Engineer: A lone tyrosine stands among basic and aliphatic side chains at a site on the strands of UPF0250 protein E2O54_03995, from a Gammaproteobacteria bacterium.

The target sequence is: MSDQQSPRIEFPCDYPIKIVGENRADFITKVVEVTRRHAPEVTLAQVRVRNSREGNYASVTITIRATGEAQLKRLHADLQTYAAVRLVL

The starting 79-residue minibinder is: SPELLAEIAKRKIRNAKNTKEALKIAKEYAKKIGKVAGPKIAKKEAKEVYGEILDVMDTPDELEKAIDAFVNDLKKINQ

Predicted structure:
């Protein structure tokens, strides 16, 4: 059972989280705001944005200093409470 | 089944030689998954929505996770 279902993640680590959602004017700002509640160190320097080819969706990739699985789980849950969010990776 | 196709897709994505090839595989299997799920809305979701979502993935790992997310979304559509 040793090396099994989860890779061995050593915290703290740089963890890229990707949030995909509807390309609304406030989508990026809202996602960054929520992420900062869980990872206050995040500034725009850690944020990367892409738009889909048709422009209907945007992805925001935020690299955070992840401190534990509990933090990541809470952040994923909080992000998914916003209607514009379609996917959190 | 959608779940089986998703597992096959993820294996092929993991073994792809680069991210462009992985993206091609992901799009192919999203279409297959939508087709076998049954409802017309699932096929449309695969083509129109997940086609755009897959385009913004940067790594094979992200593509694998997106395939799983699509299968999960289909469960919600079929409720």

Analyst: Every structure and binding effect discussed here is a computed prediction, not a measurement.

Engineer: Tell me whether V56L/D58Y/A66V in the binder improves predicted affinity.

Analyst: V56, ending helix 3, packs against target V20, S52 and S59, its backbone hydrogen-bonding to K18 and R50. Binder loop residue D58 salt-bridges those same basic residues, and helix 4's A66 grazes target L87 and L89. No, predicted affinity drops sharply. No reliable pose emerges; lost charge pairing or crowding could be responsible.

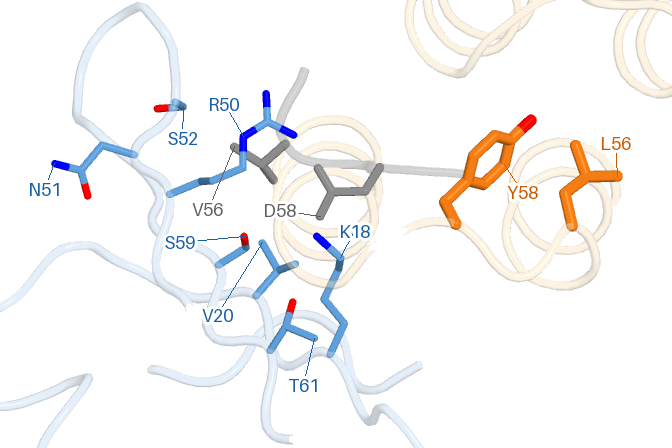
D58Y/V56L overlaid on the earlier pose near target K18, V20 and R50, with old side chains gray, new ones orange and target residues blue. Here and below, any dashes link polar atoms that lie close in one sampled model; the text follows the consensus of the predictions, so the two can differ.

Engineer: True or false: E52L/D55N would boost affinity.

Analyst: On helix 3, E52 hydrogen-bonds to target S52 and N56 and lies against E54 and Y57, while D55's backbone bonds to target R50. False; modelled affinity goes down. The pose shifts, L52 meets target R50, S52 and Y57 through S59, and N55 only brushes R50. The lost hydrogen bonds may have helped position the helix.

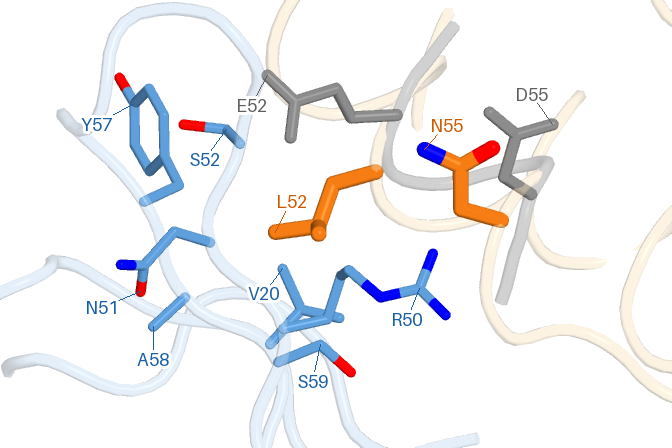
E52L/D55N near target R50, S52 and Y57, with the old binder overlaid on the new pose.

Engineer: How does E52Y affect the favourability of binding?

Analyst: It replaces that same glutamate bonded to the target's loop. Computed favourability is about unchanged, so the baseline stays. Y52 rests against target N56 and Y57, and binder E48 gains bonds to target Y57 and R86, perhaps offsetting the lost hydrogen bonds.

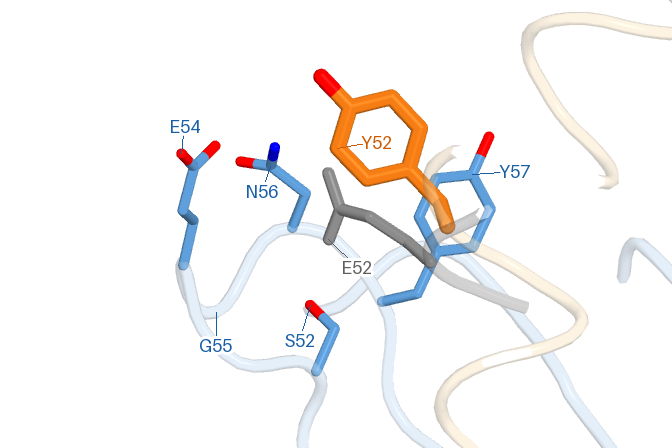
E52Y beside target S52, N56 and Y57.

Engineer: How would binding shift with V56N/M57E?

Analyst: V56 covers target V20, and M57, in the binder's loop, leans on target K18 and L89. Binding is predicted to weaken greatly, with no dependable pose. Polar replacements probably suit these greasy contacts poorly.

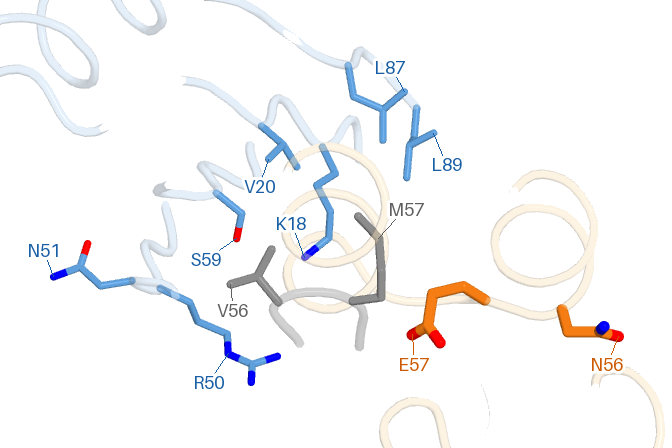
V56N/M57E overlaid on the earlier pose near target K18, V20 and L89.

Engineer: Does E45L improve affinity?

Analyst: E45, on helix 3, salt-bridges target R86. Yes, predicted affinity improves, and this becomes the baseline. L45 hardly reaches R86, and binder V56 loses its backbone bond to target R50, so the contacts don't explain the gain.

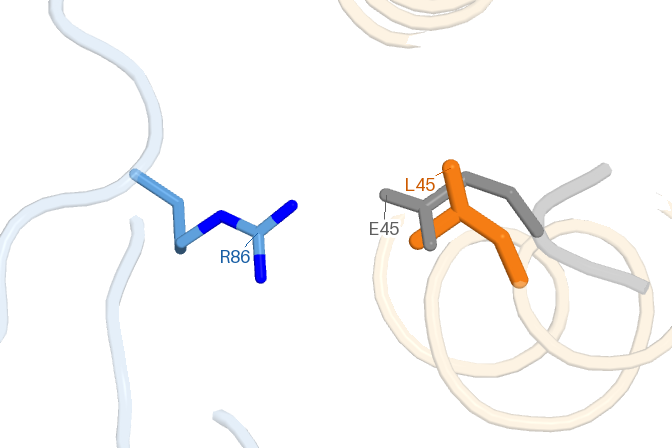
E45L beside target R86.

Engineer: True or false: I41E would boost affinity.

Analyst: I41, on helix 3, has no lasting target contact. False; computed affinity falls steeply, and no convincing pose remains. Contacts offer no explanation, though the isoleucine may support the binder's fold.

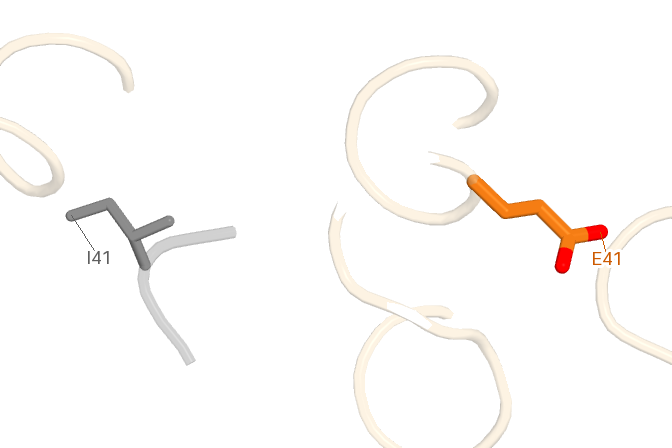
I41E overlaid on the earlier pose, with no target residue close enough to draw.

Engineer: What does V49I/E52T do to the favourability of binding?

Analyst: Both helix 3 residues touch target Y57, and E52 bonds to target S52 and N56. Predicted favourability goes far down, without a settled pose. Threonine may be too short for those bonds, or isoleucine may crowd the tyrosine.

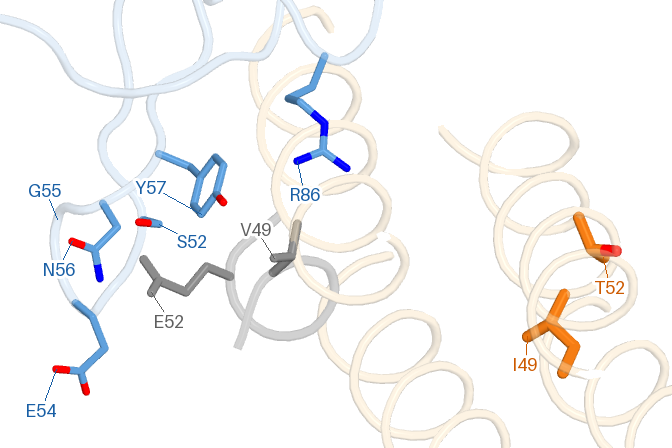
V49I/E52T overlaid on the earlier pose near target S52, N56 and Y57.

Engineer: How would binding shift if the binder took on V56W/M57D?

Analyst: V56 now nestles among target V20, R50, N51, S52 and S59, with M57 against target K18 and L89. Modelled binding weakens severely, and the variant cannot be placed reliably. Tryptophan is plausibly too large, and aspartate too polar.

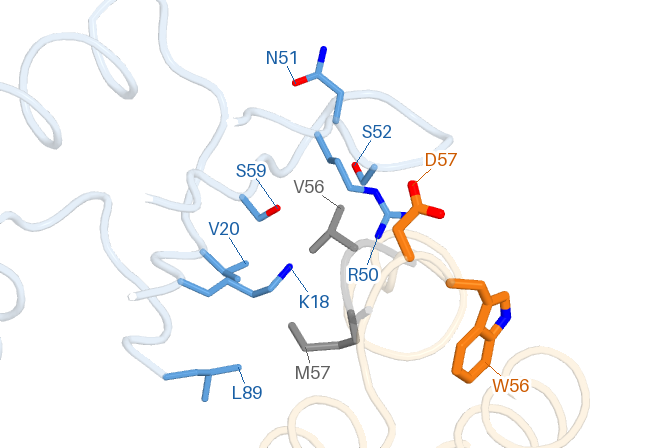
V56W/M57D overlaid on the earlier pose near target K18, V20, S59 and L89.

Engineer: Tell me whether D55K/E62W/K65F improves affinity.

Analyst: D55's backbone bonds to target R50. On helix 4, E62 salt-bridges target K18, and both E62 and K65 touch target L89. No, predicted affinity drops sharply, with no trustworthy pose. Removing two acids near a basic surface may contribute.

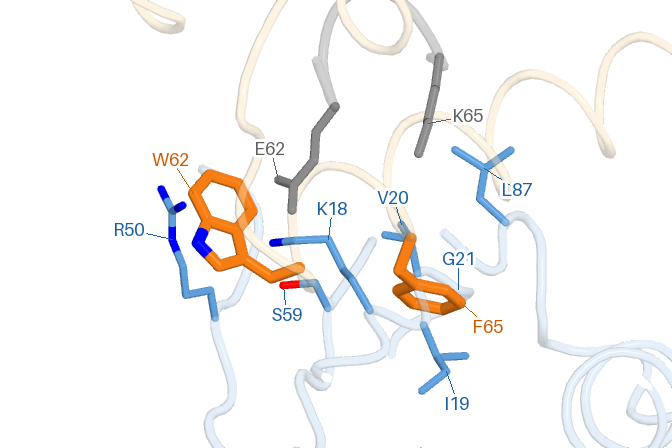
E62W/K65F overlaid on the earlier pose near target K18, V20 and L87.

Engineer: True or false: D55K alone would boost affinity.

Analyst: Here only the aspartate whose backbone bonds to target R50 changes. False; expected affinity plunges, again without a clear pose. This substitution is damaging by itself, perhaps because target R50 and R53 repel lysine.

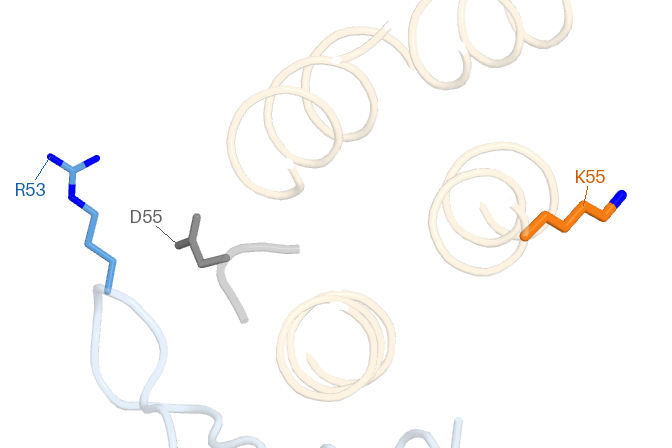
D55K overlaid on the earlier pose beside target R53.

Engineer: How is the favourability of binding affected by K65V?

Analyst: K65 lies against target L89. Computed favourability goes far down, and no firm pose appears. Valine may lack the reach of lysine's long hydrocarbon stem, and it is less suited to helices.

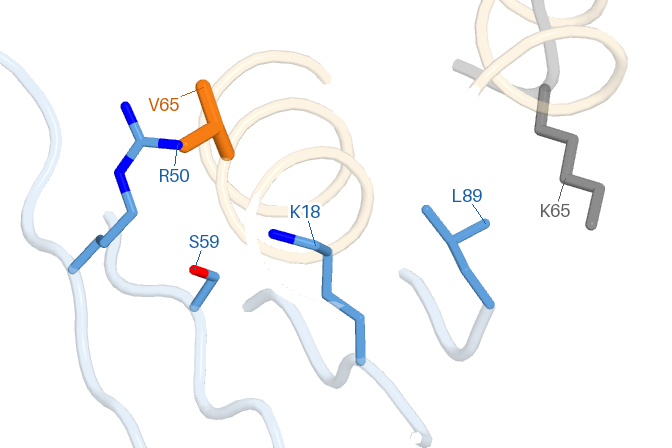
K65V overlaid on the earlier pose, with target K18 and L89.

Engineer: How would binding shift with V56Q/D58E?

Analyst: V56 sits against target V20 and S59, while D58 pairs with target K18 and R50. Predicted binding weakens greatly. Yet Q56 hydrogen-bonds to S59, and E58 adds a salt bridge to target R48. Position 56 leaves V20 and binder M57 leaves K18, suggesting that extra polar bonds cannot replace that packing.

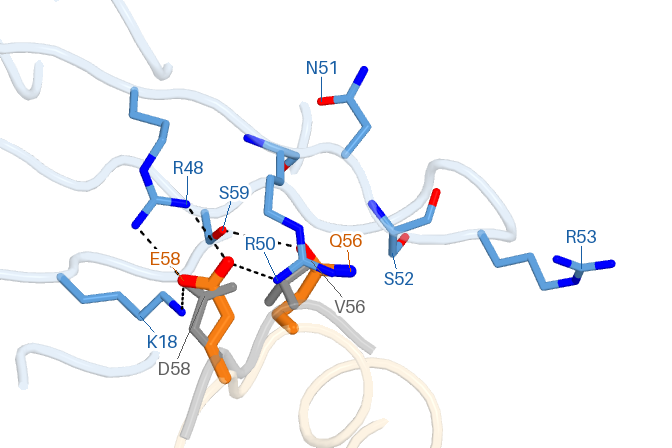
V56Q/D58E among target K18, R48, R50 and S59.

Engineer: Does E52G/D58H improve affinity?

Analyst: E52 bonds to target S52 and N56, and D58 to target K18 and R50. No, modelled affinity drops. G52 scarcely meets the target, and H58 hydrogen-bonds to R50 but forms no salt bridges. Either loss could matter, as could glycine's flexibility.

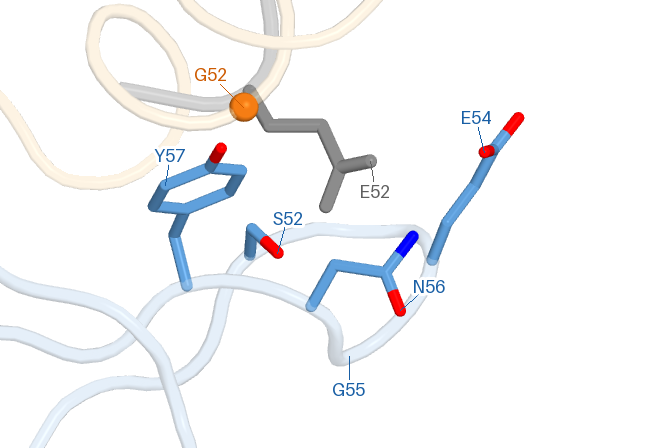
E52G beside target S52, N56 and Y57.

Engineer: True or false: D55E/D73E would boost affinity.

Analyst: D55 has its backbone bond to target R50, and D73, on helix 4, salt-bridges target R86. True, predicted affinity goes up, and both join E45L in the baseline. E55 hydrogen-bonds to the backbone of target R53, while E73 keeps its bridge. The backbones of binder V56 and M57 gain bonds to target S59 and R50, respectively. Longer reach with unchanged charge may help, though neither substitution is isolated.

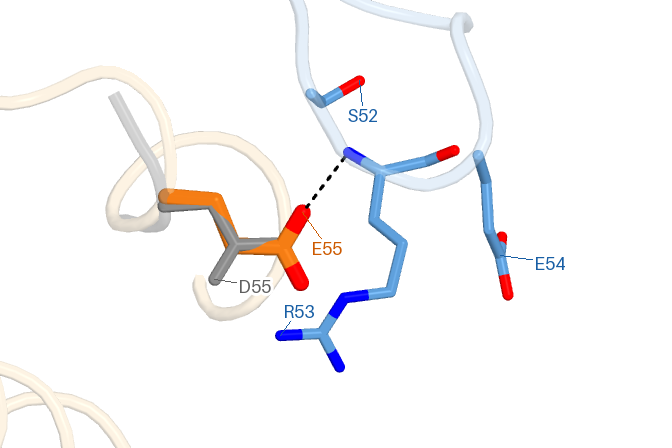
D55E beside target S52, R53 and E54.

Engineer: How does E52T/I53A/E62F affect the favourability of binding?

Analyst: E52 holds the target's loop, E62 pairs with target K18, and helix 3's I53 packs against target V20, Y57 and R86. Computed favourability falls steeply, leaving no credible pose. Losing polar bonds and hydrophobic bulk together is the likely cause.

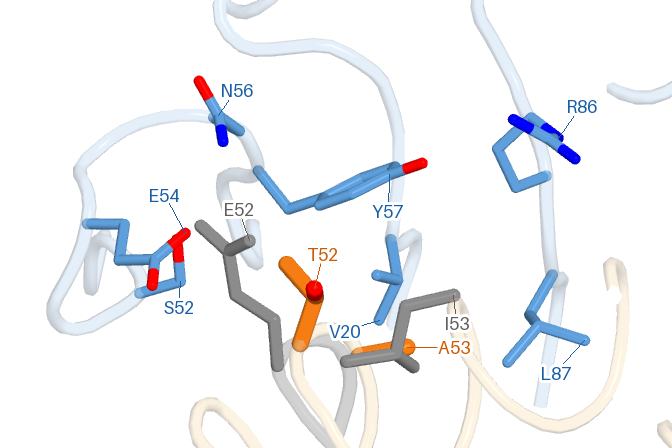
E52T/I53A near target V20, N56, Y57 and R86.

Engineer: How would binding shift with I53A/M57F?

Analyst: I53 spans target V20, Y57 and R86; M57 touches target K18 and L89, its backbone bonding to R50. Binding is expected to weaken greatly. A53 retains only Y57, while F57 meets target V20, L87 and L89, and binder V56 loses its backbone bond to K18. The ring may fail to replace isoleucine's packing, or may itself displace the loop.

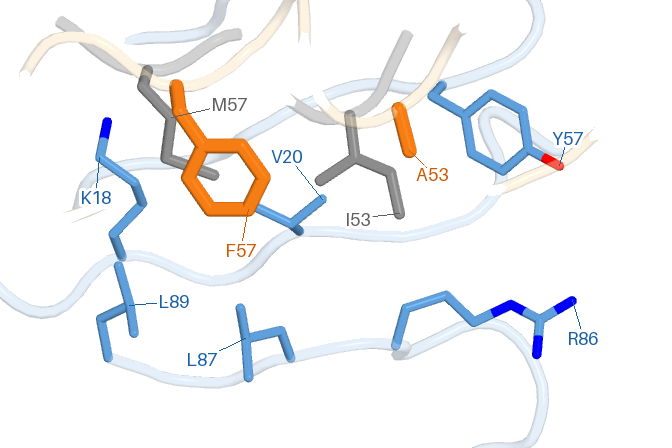
I53A/M57F among target V20, Y57, L87 and L89.

Engineer: Tell me whether Y50F/E55V/E62N improves affinity.

Analyst: Helix 3's Y50 skims target R86, E55 bonds to target R53, and E62 pairs with target K18. No, predicted affinity drops sharply, with no reliable placement. Losing two acids probably hurts against this basic site.

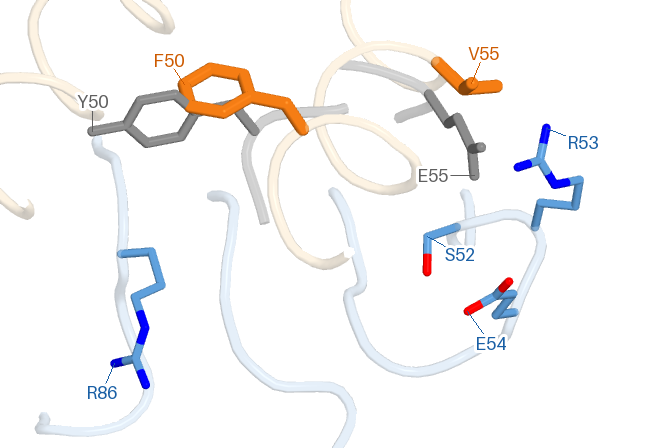
Y50F/E55V near target R53 and R86.

Engineer: True or false: K31R/A46G/L74V would boost affinity.

Analyst: These sit on helices 2, 3 and 4, respectively, none in sustained contact with the target. True, modelled affinity goes up, and all three enter the baseline. The replacements make no sustained contact either, so the interface doesn't explain the gain.

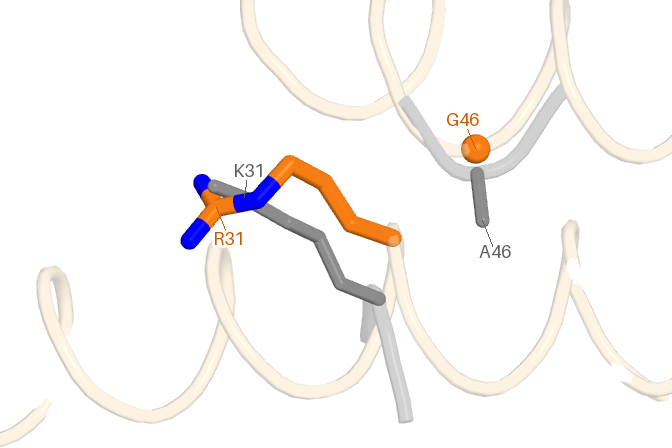
K31R/A46G, with no target residue close enough to draw.

Engineer: How is the favourability of binding affected by K44R?

Analyst: K44, on helix 3, has no regular target partner. Predicted favourability is essentially unaffected, and the baseline stays. Arginine finds no partner either and preserves the charge, which may be why.

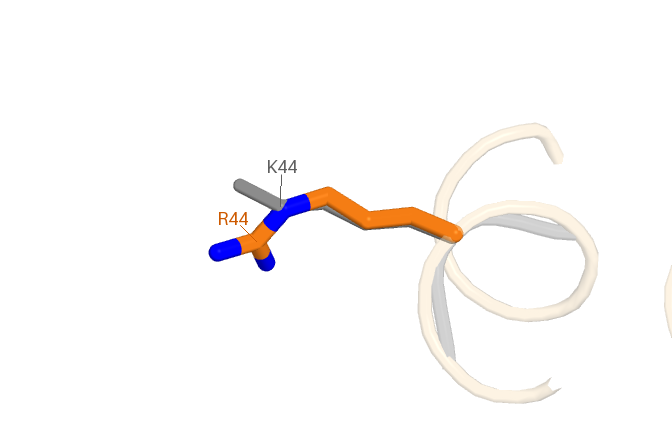
K44R, with no target residue close enough to draw.

Engineer: Which design is best overall?

Analyst: The one carrying K31R/E45L/A46G/D55E/D73E/L74V. It is predicted to bind far better than the start, with a confidently modelled interface.

Its sequence is: SPELLAEIAKRKIRNAKNTKEALKIAKEYARKIGKVAGPKIAKKLGKEVYGEILEVMDTPDELEKAIDAFVNEVKKINQ

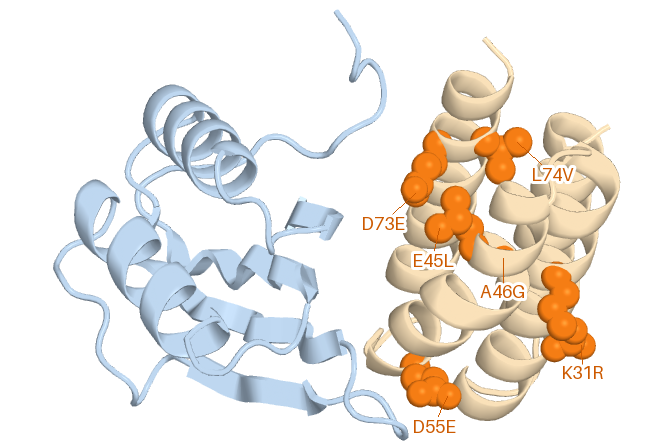
The final complex, with the target pale blue, the binder pale orange and side chains differing from the start as orange spheres.

Engineer: What does this target want from a binder?

Analyst: The predictions favor a compact hydrophobic centre: binder V49 and I53 against target Y57, I53 and V56 against target V20, and M57 and the long K65 against target L89. Backbone bonds from binder positions 56 and 57 reach target K18, S59 and R50.

Around that centre they favor acids. Binder D58 pairs with target K18, R48 and R50, E62 with K18, and E73 with target R86, while binder E52 and E55 hydrogen-bond to the target's loop. Position 52 also tolerates tyrosine, and position 45 does better with leucine despite losing a salt bridge.

They argue against I41E, D55K and K65V individually. Variants that enlarge position 56 or make it polar, put an acid at 57, shrink 53, or remove the acid at 58 or 62 also fare poorly, though that evidence comes only from combined substitutions.